Designing a nanobody against a bacterial metallopeptidase family protein

The target is a bacterial protein of the metallopeptidase family, possibly a single domain of it. Its site combines a strand, a neighbouring helical surface with charged and hydrophobic side chains, and nearby loops.

Target sequence: MTPEEFEKLVGKAVKSLPKFFKSKMQNVIVVIAEAPDRAQLRRFGRNLLGLYEGVPLLDRGAGYSGAMPDKITIFKNNIEERCSGVDEIEAEVRHVVMHEIAHHFGIDDDELHQKGLY

Starting nanobody: QVQLVESGGGLVQAGGSLRLSCAASGFTSGDYASAWFRRAPGKEREFVAAISADVNVGYYADSVKGRFTISRDHAKNTVSLQMNSLRPEDTAVYYCAATPGDPDNPRDQEGYSYWGQGTRVTVSA

This is the structural model for those sequences.
Amino acid sequence: MTPEEFEKLVGKAVKSLPKFFKSKMQNVIVVIAEAPDRAQLRRFGRNLLGLYEGVPLLDRGAGYSGAMPDKITIFKNNIEERCSGVDEIEAEVRHVVMHEIAHHFGIDDDELHQKGLY
Amino acid sequence: QVQLVESGGGLVQAGGSLRLSCAASGFTSGDYASAWFRRAPGKEREFVAAISADVNVGYYADSVKGRFTISRDHAKNTVSLQMNSLRPEDTAVYYCAATPGDPDNPRDQEGYSYWGQGTRVTVSA
């Protein structure tokens, strides 16, 4: 699909997340890349679907008063390669975001199951 | 009654950083999307970055990806644009825009109902 169509689909998918995950995302921004960059490919391999990263504090200018948000990157080409249509892409984006949040905050599968989220 | 006030513009050398802020007032308890657009001398206004209303989905022009970061501070009702690795071609007046809910296309200036007056950024070689 076009980059613009994929962006709309990601927005829809993230908006549909359970409130539990949304509450963890107040200082997290979701962004879209077509593919992993060279450094990401070296560290994580070519099949990377999503990646959670902290934003370095040293990039702040004088007078900056807030923490930079953490970032979840969604890799468009790798997600589309795994999926057979719009509904499957939307579901995969949702799962990738939830997985990155769960992993970062130390939320294991048992806790997700107890909360009715998986 | 909605007002958007930009701050943080100024003069900086190439390679430097600036942080722009957009203070919003007059929005009720509803969620709003925000964006930054810029206008260089002699050019039309162009999209820079946007952040969605409900959940923070970020969108960036290709020319600024990896260098600029948009963020929201819910407690202060502010949206910020951290601009790193600045280049002379980033010289422009930067405008904050906002709209209730999410626009159909976050990159389209016609989707935003409210606009600030702009803050000037000058990047010297």

All structures and binding effects described here are computed, not measured. Residues are numbered sequentially along each chain, without an antibody numbering scheme.

At the start, the binder's CDR2 loop lies along the target strand, with Asn56 and Gly58 hydrogen bonding backbone to backbone with target Val30. Binder Asp54, Asp102 and Arg107 form salt bridges with target Lys22, Lys15 and Glu7, respectively. Each design is made from, and compared with, the best so far, called the working design. All changes are in the binder.

Design 1. What happens on changing isoleucine 51 to valine and aspartate 54 to arginine, both in CDR2?

Prediction: Predicted affinity falls sharply, and no reliable binding pose emerges. Ile51 only grazes target Ile29, whereas Asp54 pairs with target Lys22. Arginine would put like charges together, a likely cause, although the changes are not tested separately.

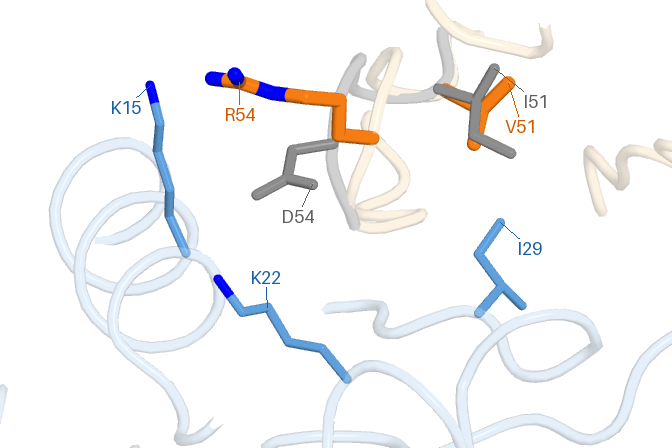
Aspartate 54 to arginine and isoleucine 51 to valine near target Lys15, Lys22 and Ile29, with old side chains gray, new ones orange and target residues blue. Each close-up shows one of several predicted models, with close polar atoms joined by dashes; some don't hold up in repeat predictions, and the text doesn't count them.

Design 2. What about aspartate 54 to glutamate, with proline 100 to arginine in CDR3?

Prediction: Predicted affinity rises, and this becomes the working design. Glu54 keeps the salt bridge to target Lys22, perhaps more comfortably with its longer reach. Position 100 has no lasting target contact before or after, but either change could be responsible.

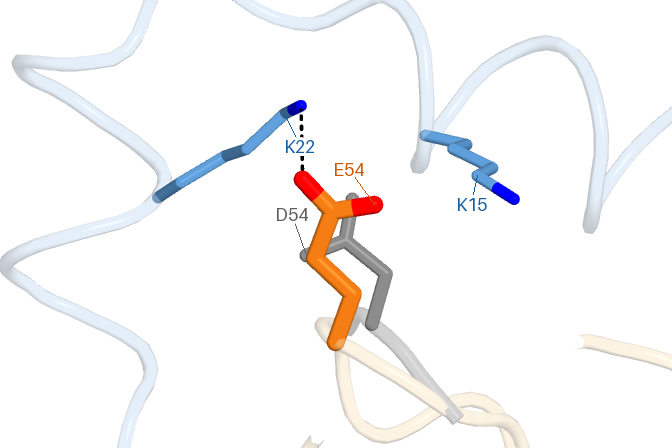
Aspartate 54 to glutamate, with target Lys15 and Lys22.

Design 3. What follows from glycine 58 to alanine in CDR2 and aspartate 104 to proline in CDR3?

Prediction: Predicted affinity holds about level, so neither change is kept. Ala58 preserves the backbone bond to target Val30, and position 104 still only brushes target Lys8. Binder Val55 gains contact with target Lys15, without evident net benefit.

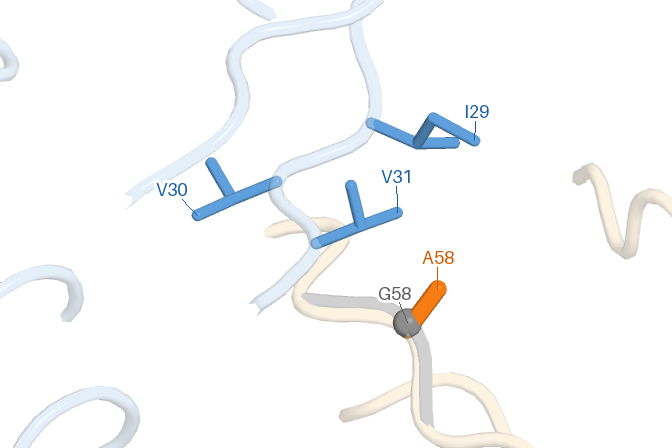
Glycine 58 to alanine, with target Ile29, Val30 and Val31.

Design 4. How does the binder respond to glycine 58 to aspartate and, in CDR3, arginine 107 to lysine?

Prediction: There is a large fall in predicted affinity, and the binder cannot be placed with confidence. Gly58 normally bonds to target Val30, and Arg107 pairs with target Glu7. Aspartate may be poorly accommodated beside the hydrophobic strand, while lysine keeps the charge but lacks arginine's reach and forked tip.

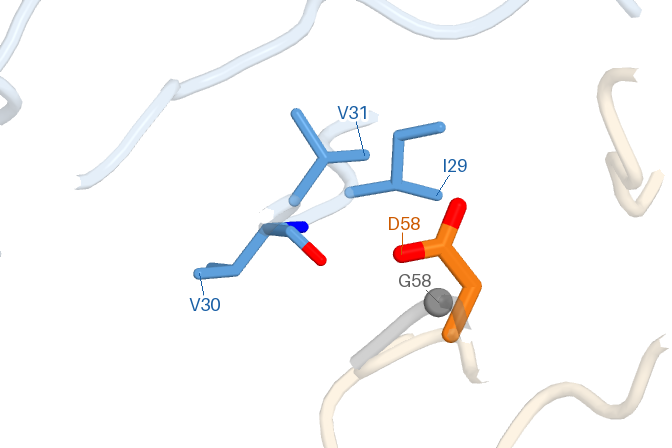
Glycine 58 to aspartate, with target Ile29, Val30 and Val31.

Design 5. What do asparagine 56 to aspartate and glycine 58 to tyrosine do?

Prediction: Predicted affinity falls steeply, leaving no dependable pose. In the working design, Asn56 hydrogen bonds to the backbone of target Met25, Gln26 and Val28. Aspartate lacks the amide that can donate such bonds, and a tyrosine ring at 58 may crowd the strand pairing.

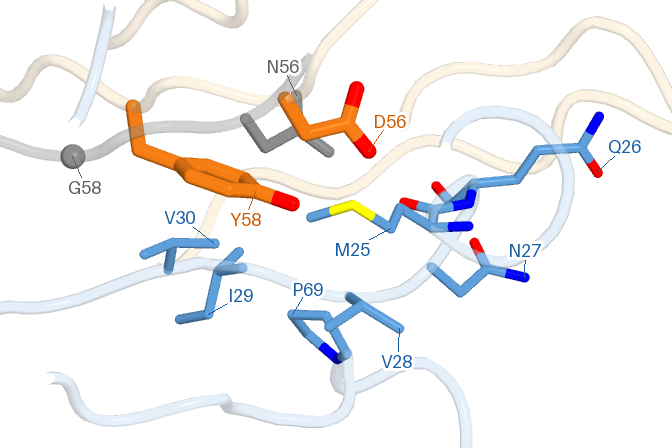
Asparagine 56 to aspartate and glycine 58 to tyrosine, with target Met25 through Val30 and Pro69.

Design 6. What comes of tyrosine 59 to aspartate in CDR2, with arginine 107 to tyrosine?

Prediction: Modelled affinity falls far, with no convincing complex. Both original residues meet target Glu7, Tyr59 by packing and Arg107 by a salt bridge. Removing the positive partner and adding a negative charge nearby probably turns attraction into repulsion.

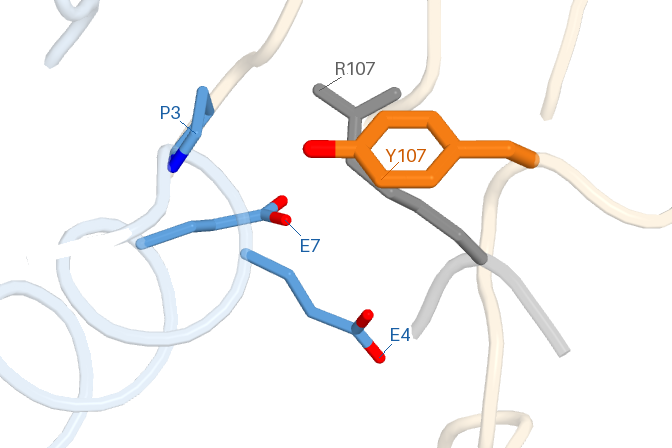
Arginine 107 to tyrosine, with target Pro3, Glu4 and Glu7.

Design 7. How does glycine 58 to alanine fare alongside aspartate 108 to arginine in CDR3?

Prediction: Predicted affinity rises, and both changes join Glu54 and Arg100 in the working design. Ala58 retains the backbone bond to target Val30. Binder Val57 now also rests against Val30, and framework His74 gains a backbone hydrogen bond with target Asn27. Alanine may steady the strand, being less flexible than glycine. Yet it brought no net gain in design 3, so the accompanying change may matter, even though neither residue at 108 makes steady target contact.

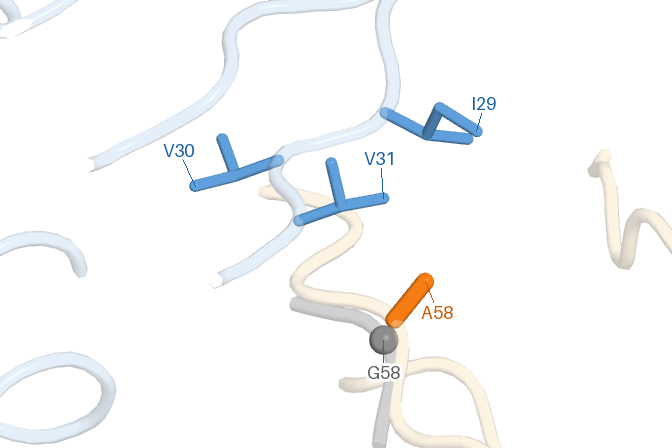
Glycine 58 to alanine beside target Ile29, Val30 and Val31.

Design 8. What is the effect of alanine 58 to glycine, with threonine 99 to asparagine in CDR3?

Prediction: Predicted affinity falls. Position 58 keeps its backbone bond, but binder Val57 loses target Val30 and binder His74 loses its bond to target Asn27. This fits a steadying role for alanine, though position 99, which has no steady target contact, could act indirectly.

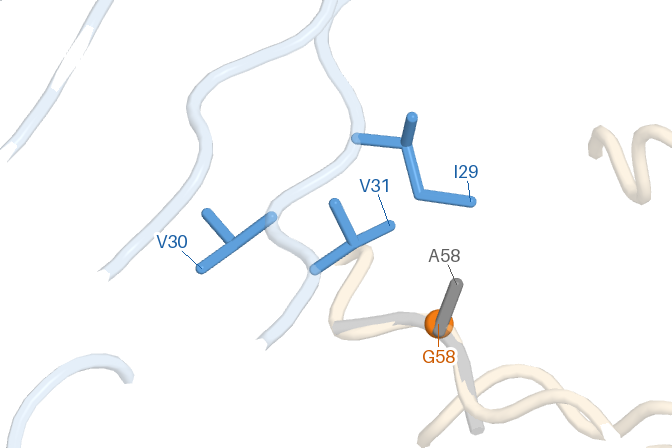
Alanine 58 to glycine, with target Ile29, Val30 and Val31.

Design 9. What about valine 55 to tyrosine and alanine 58 to isoleucine, both in CDR2?

Prediction: Computed affinity falls heavily, and no trustworthy pose is found. Val55 nestles among target Val14, Lys22 and Met25, where tyrosine may be too large. Branched isoleucine could also obstruct the backbone pairing with target Val30.

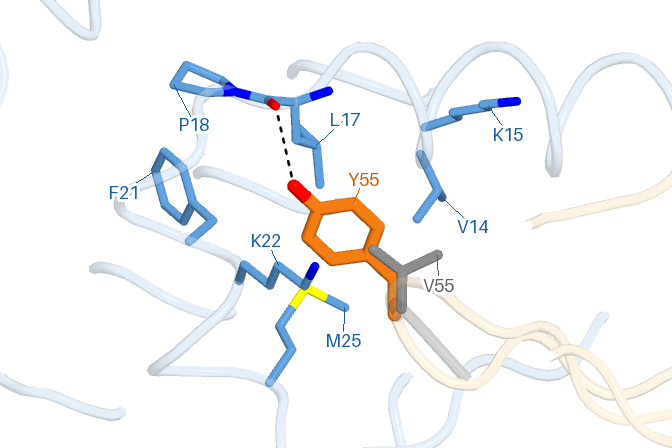
Valine 55 to tyrosine, with target residues including Val14, Phe21, Lys22 and Met25.

Design 10. What happens with valine 55 to methionine and valine 57 to tyrosine?

Prediction: Predicted affinity again falls sharply, without a reliable pose. Both valines lie against target Val14, and Val57 also meets target Val30. The replacements are largely hydrophobic too, which suggests that size and shape matter on this patch.

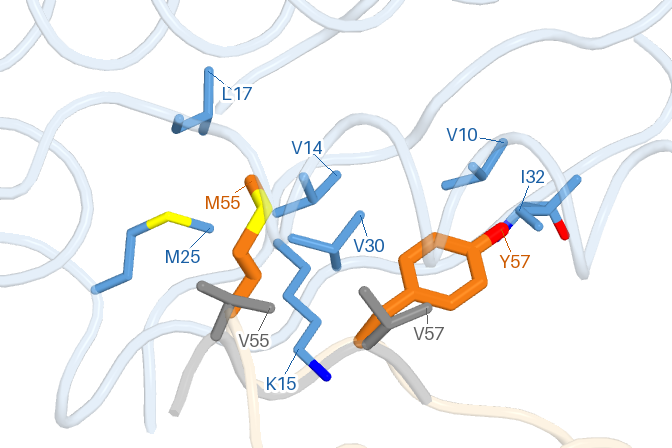
Valine 55 to methionine and valine 57 to tyrosine, laid onto the earlier design's pose, with target residues including Val14, Met25 and Val30.

Design 11. What results from isoleucine 51 to leucine and asparagine 56 to methionine?

Prediction: The result is a large fall in predicted affinity. Position 51 still grazes target Ile29. Met56 keeps the backbone bond to target Val30 and lies against target Asn27 and Ile29, but the hydrogen bonds to target Met25, Gln26 and Val28 disappear, as does binder His74's bond. Packing seems a poor substitute for that polar network.

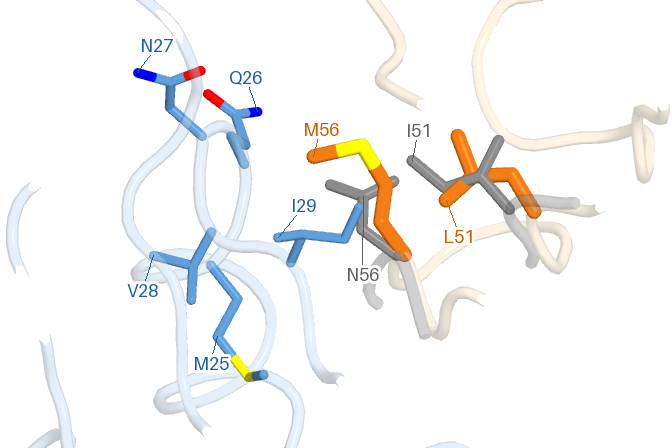
Asparagine 56 to methionine and isoleucine 51 to leucine, with target Met25 through Ile29.

Design 12. How do serine 34 to methionine in CDR1 and threonine 99 to aspartate fare?

Prediction: Predicted affinity falls far. Neither position holds a steady target contact before or after, yet binder Val57 parts from target Val30 and binder His74 loses its bond to target Asn27. The contacts do not explain so large a fall; altered loop support is one possibility.

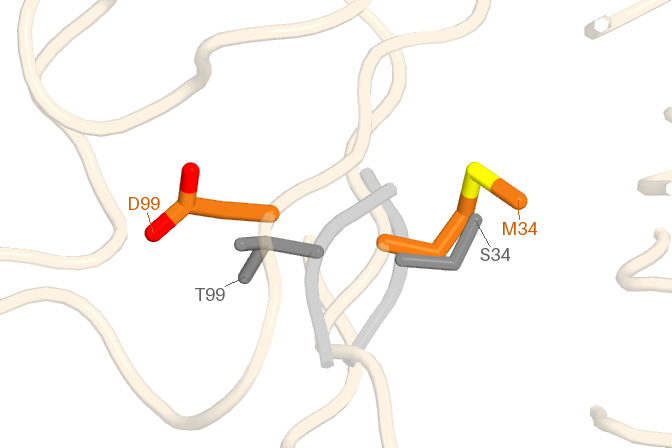
Serine 34 to methionine and threonine 99 to aspartate, with no target residue close enough to draw.

Design 13. What follows from asparagine 56 to serine and aspartate 104 to glutamine?

Prediction: Expected affinity falls steeply. Ser56 still meets target Ile29 and Val30 but lacks the hydrogen bonds to target Met25, Gln26 and Val28, probably because it is too short. The pose shifts and binder His74 loses its bond, while position 104 still skims target Lys8.

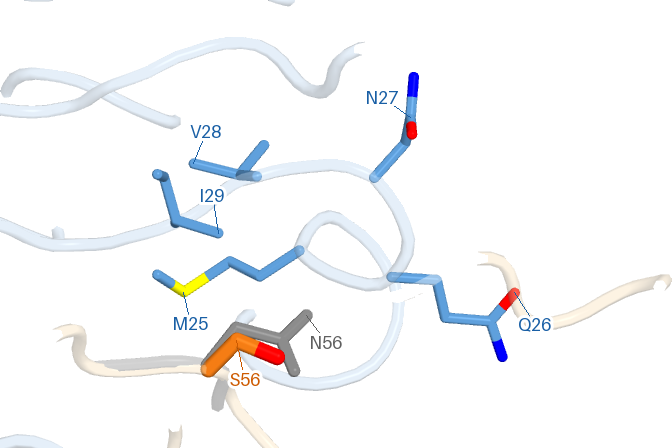
Asparagine 56 to serine, with target Met25 through Ile29.

Design 14. What does alanine 58 to glycine do when paired with aspartate 104 to glutamate?

Prediction: Predicted affinity falls. The changed positions keep their contacts, but binder Val57's packing with target Val30 and binder His74's bond to target Asn27 vanish. The echo of design 8, with a different accompanying change, strengthens the case for alanine.

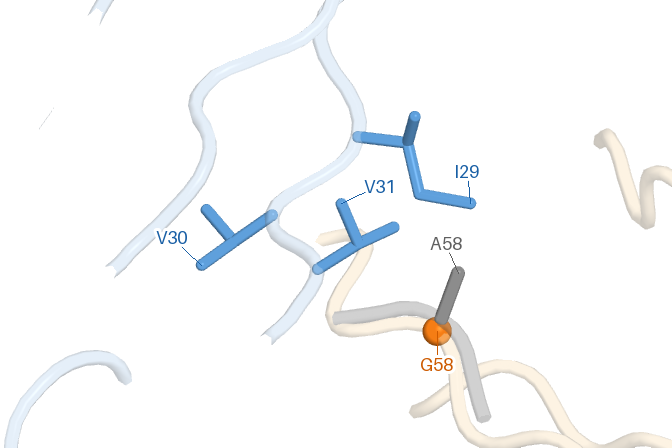
Alanine 58 to glycine beside target Ile29, Val30 and Val31.

Design 15. What about glutamate 54 to aspartate, with asparagine 105 to arginine in CDR3?

Prediction: Modelled affinity falls sharply. Asp54 still pairs with target Lys22, and position 105 has no lasting contact either way. Binder Val57 loses target Val30, and the His74 bond goes too. The shorter acid may pull the loop out of place, although Arg105 could contribute.

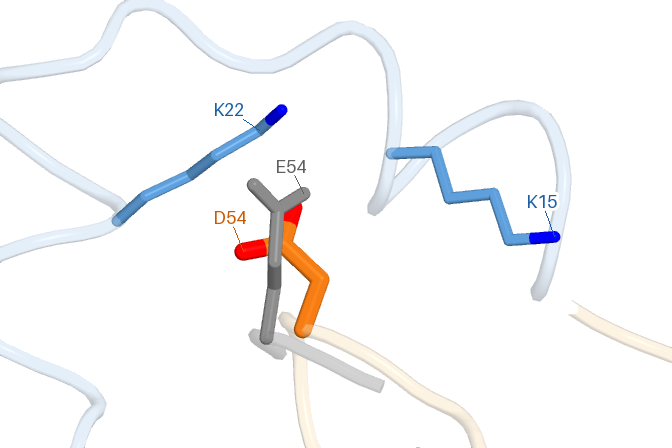
Glutamate 54 to aspartate, with target Lys15 and Lys22.

Design 16. What comes of glutamate 54 to glycine and threonine 99 to asparagine?

Prediction: Predicted affinity falls a long way. The salt bridge to target Lys22 disappears, along with binder Val57's contact with target Val30 and the His74 bond. Design 8 also carries Asn99 and suffers less, which points toward the missing glutamate.

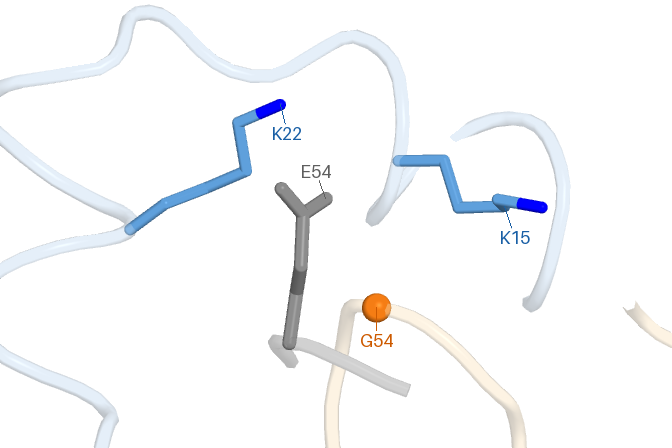
Glutamate 54 to glycine, with target Lys15 and Lys22.

Design 17. How does glutamate 54 to aspartate fare with aspartate 104 to threonine?

Prediction: Predicted affinity falls greatly. The bridge to target Lys22 and the glancing contact with target Lys8 persist, and binder Ala58 gains packing against target Ile29. However, binder Val57 and His74 suffer the same losses as in design 15, suggesting that length matters at 54 as well as charge.

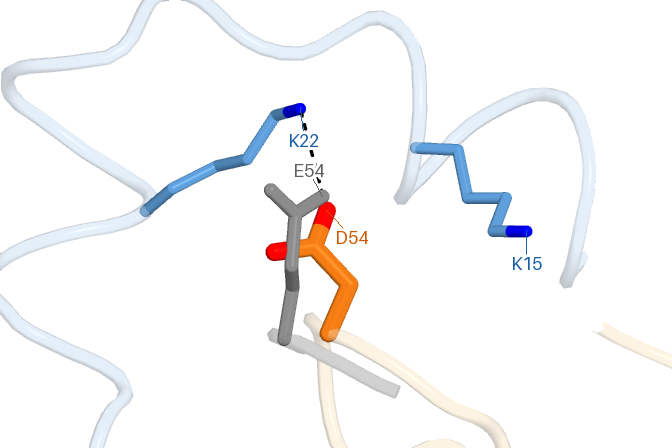
Glutamate 54 to aspartate beside target Lys15 and Lys22.

The best overall is design 7, carrying aspartate 54 to glutamate, glycine 58 to alanine, proline 100 to arginine and aspartate 108 to arginine. Its predicted affinity is far above that of the start, and its interface is modelled with moderate confidence.

Final nanobody: QVQLVESGGGLVQAGGSLRLSCAASGFTSGDYASAWFRRAPGKEREFVAAISAEVNVAYYADSVKGRFTISRDHAKNTVSLQMNSLRPEDTAVYYCAATRGDPDNPRRQEGYSYWGQGTRVTVSA

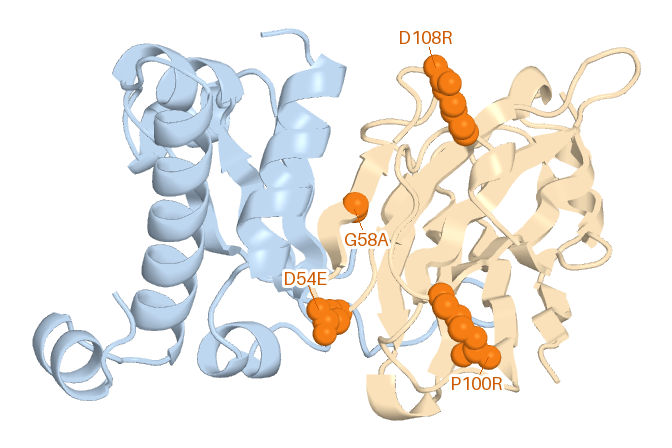
The whole final complex, with the target pale blue, the binder pale orange and side chains that differ from the start as orange spheres.

The predictions favor a binder whose CDR2 pairs with the target strand at Val30, though the paired changes make each individual preference an inference. They favor glutamate at 54 for target Lys22, asparagine at 56 for the backbone of target Met25, Gln26 and Val28, compact valines at 55 and 57 against target Val14, and a small alanine at 58. Around this core, binder Tyr59 and Arg107 meet target Glu7, binder Asp102 pairs with target Lys15, and framework Thr69, Ser71 and His74 touch the target's loops. Binder Arg100 and Arg108 accompany the gains without steady contacts of their own.

The predictions argue against bulky residues at 55, 57 and 58, replacing the amide at 56, shortening or removing the acid at 54, and placing like charges opposite target Lys22 or Glu7. They also counsel care at positions such as 34 and 99, where changes can lower predicted affinity without steadily touching the target.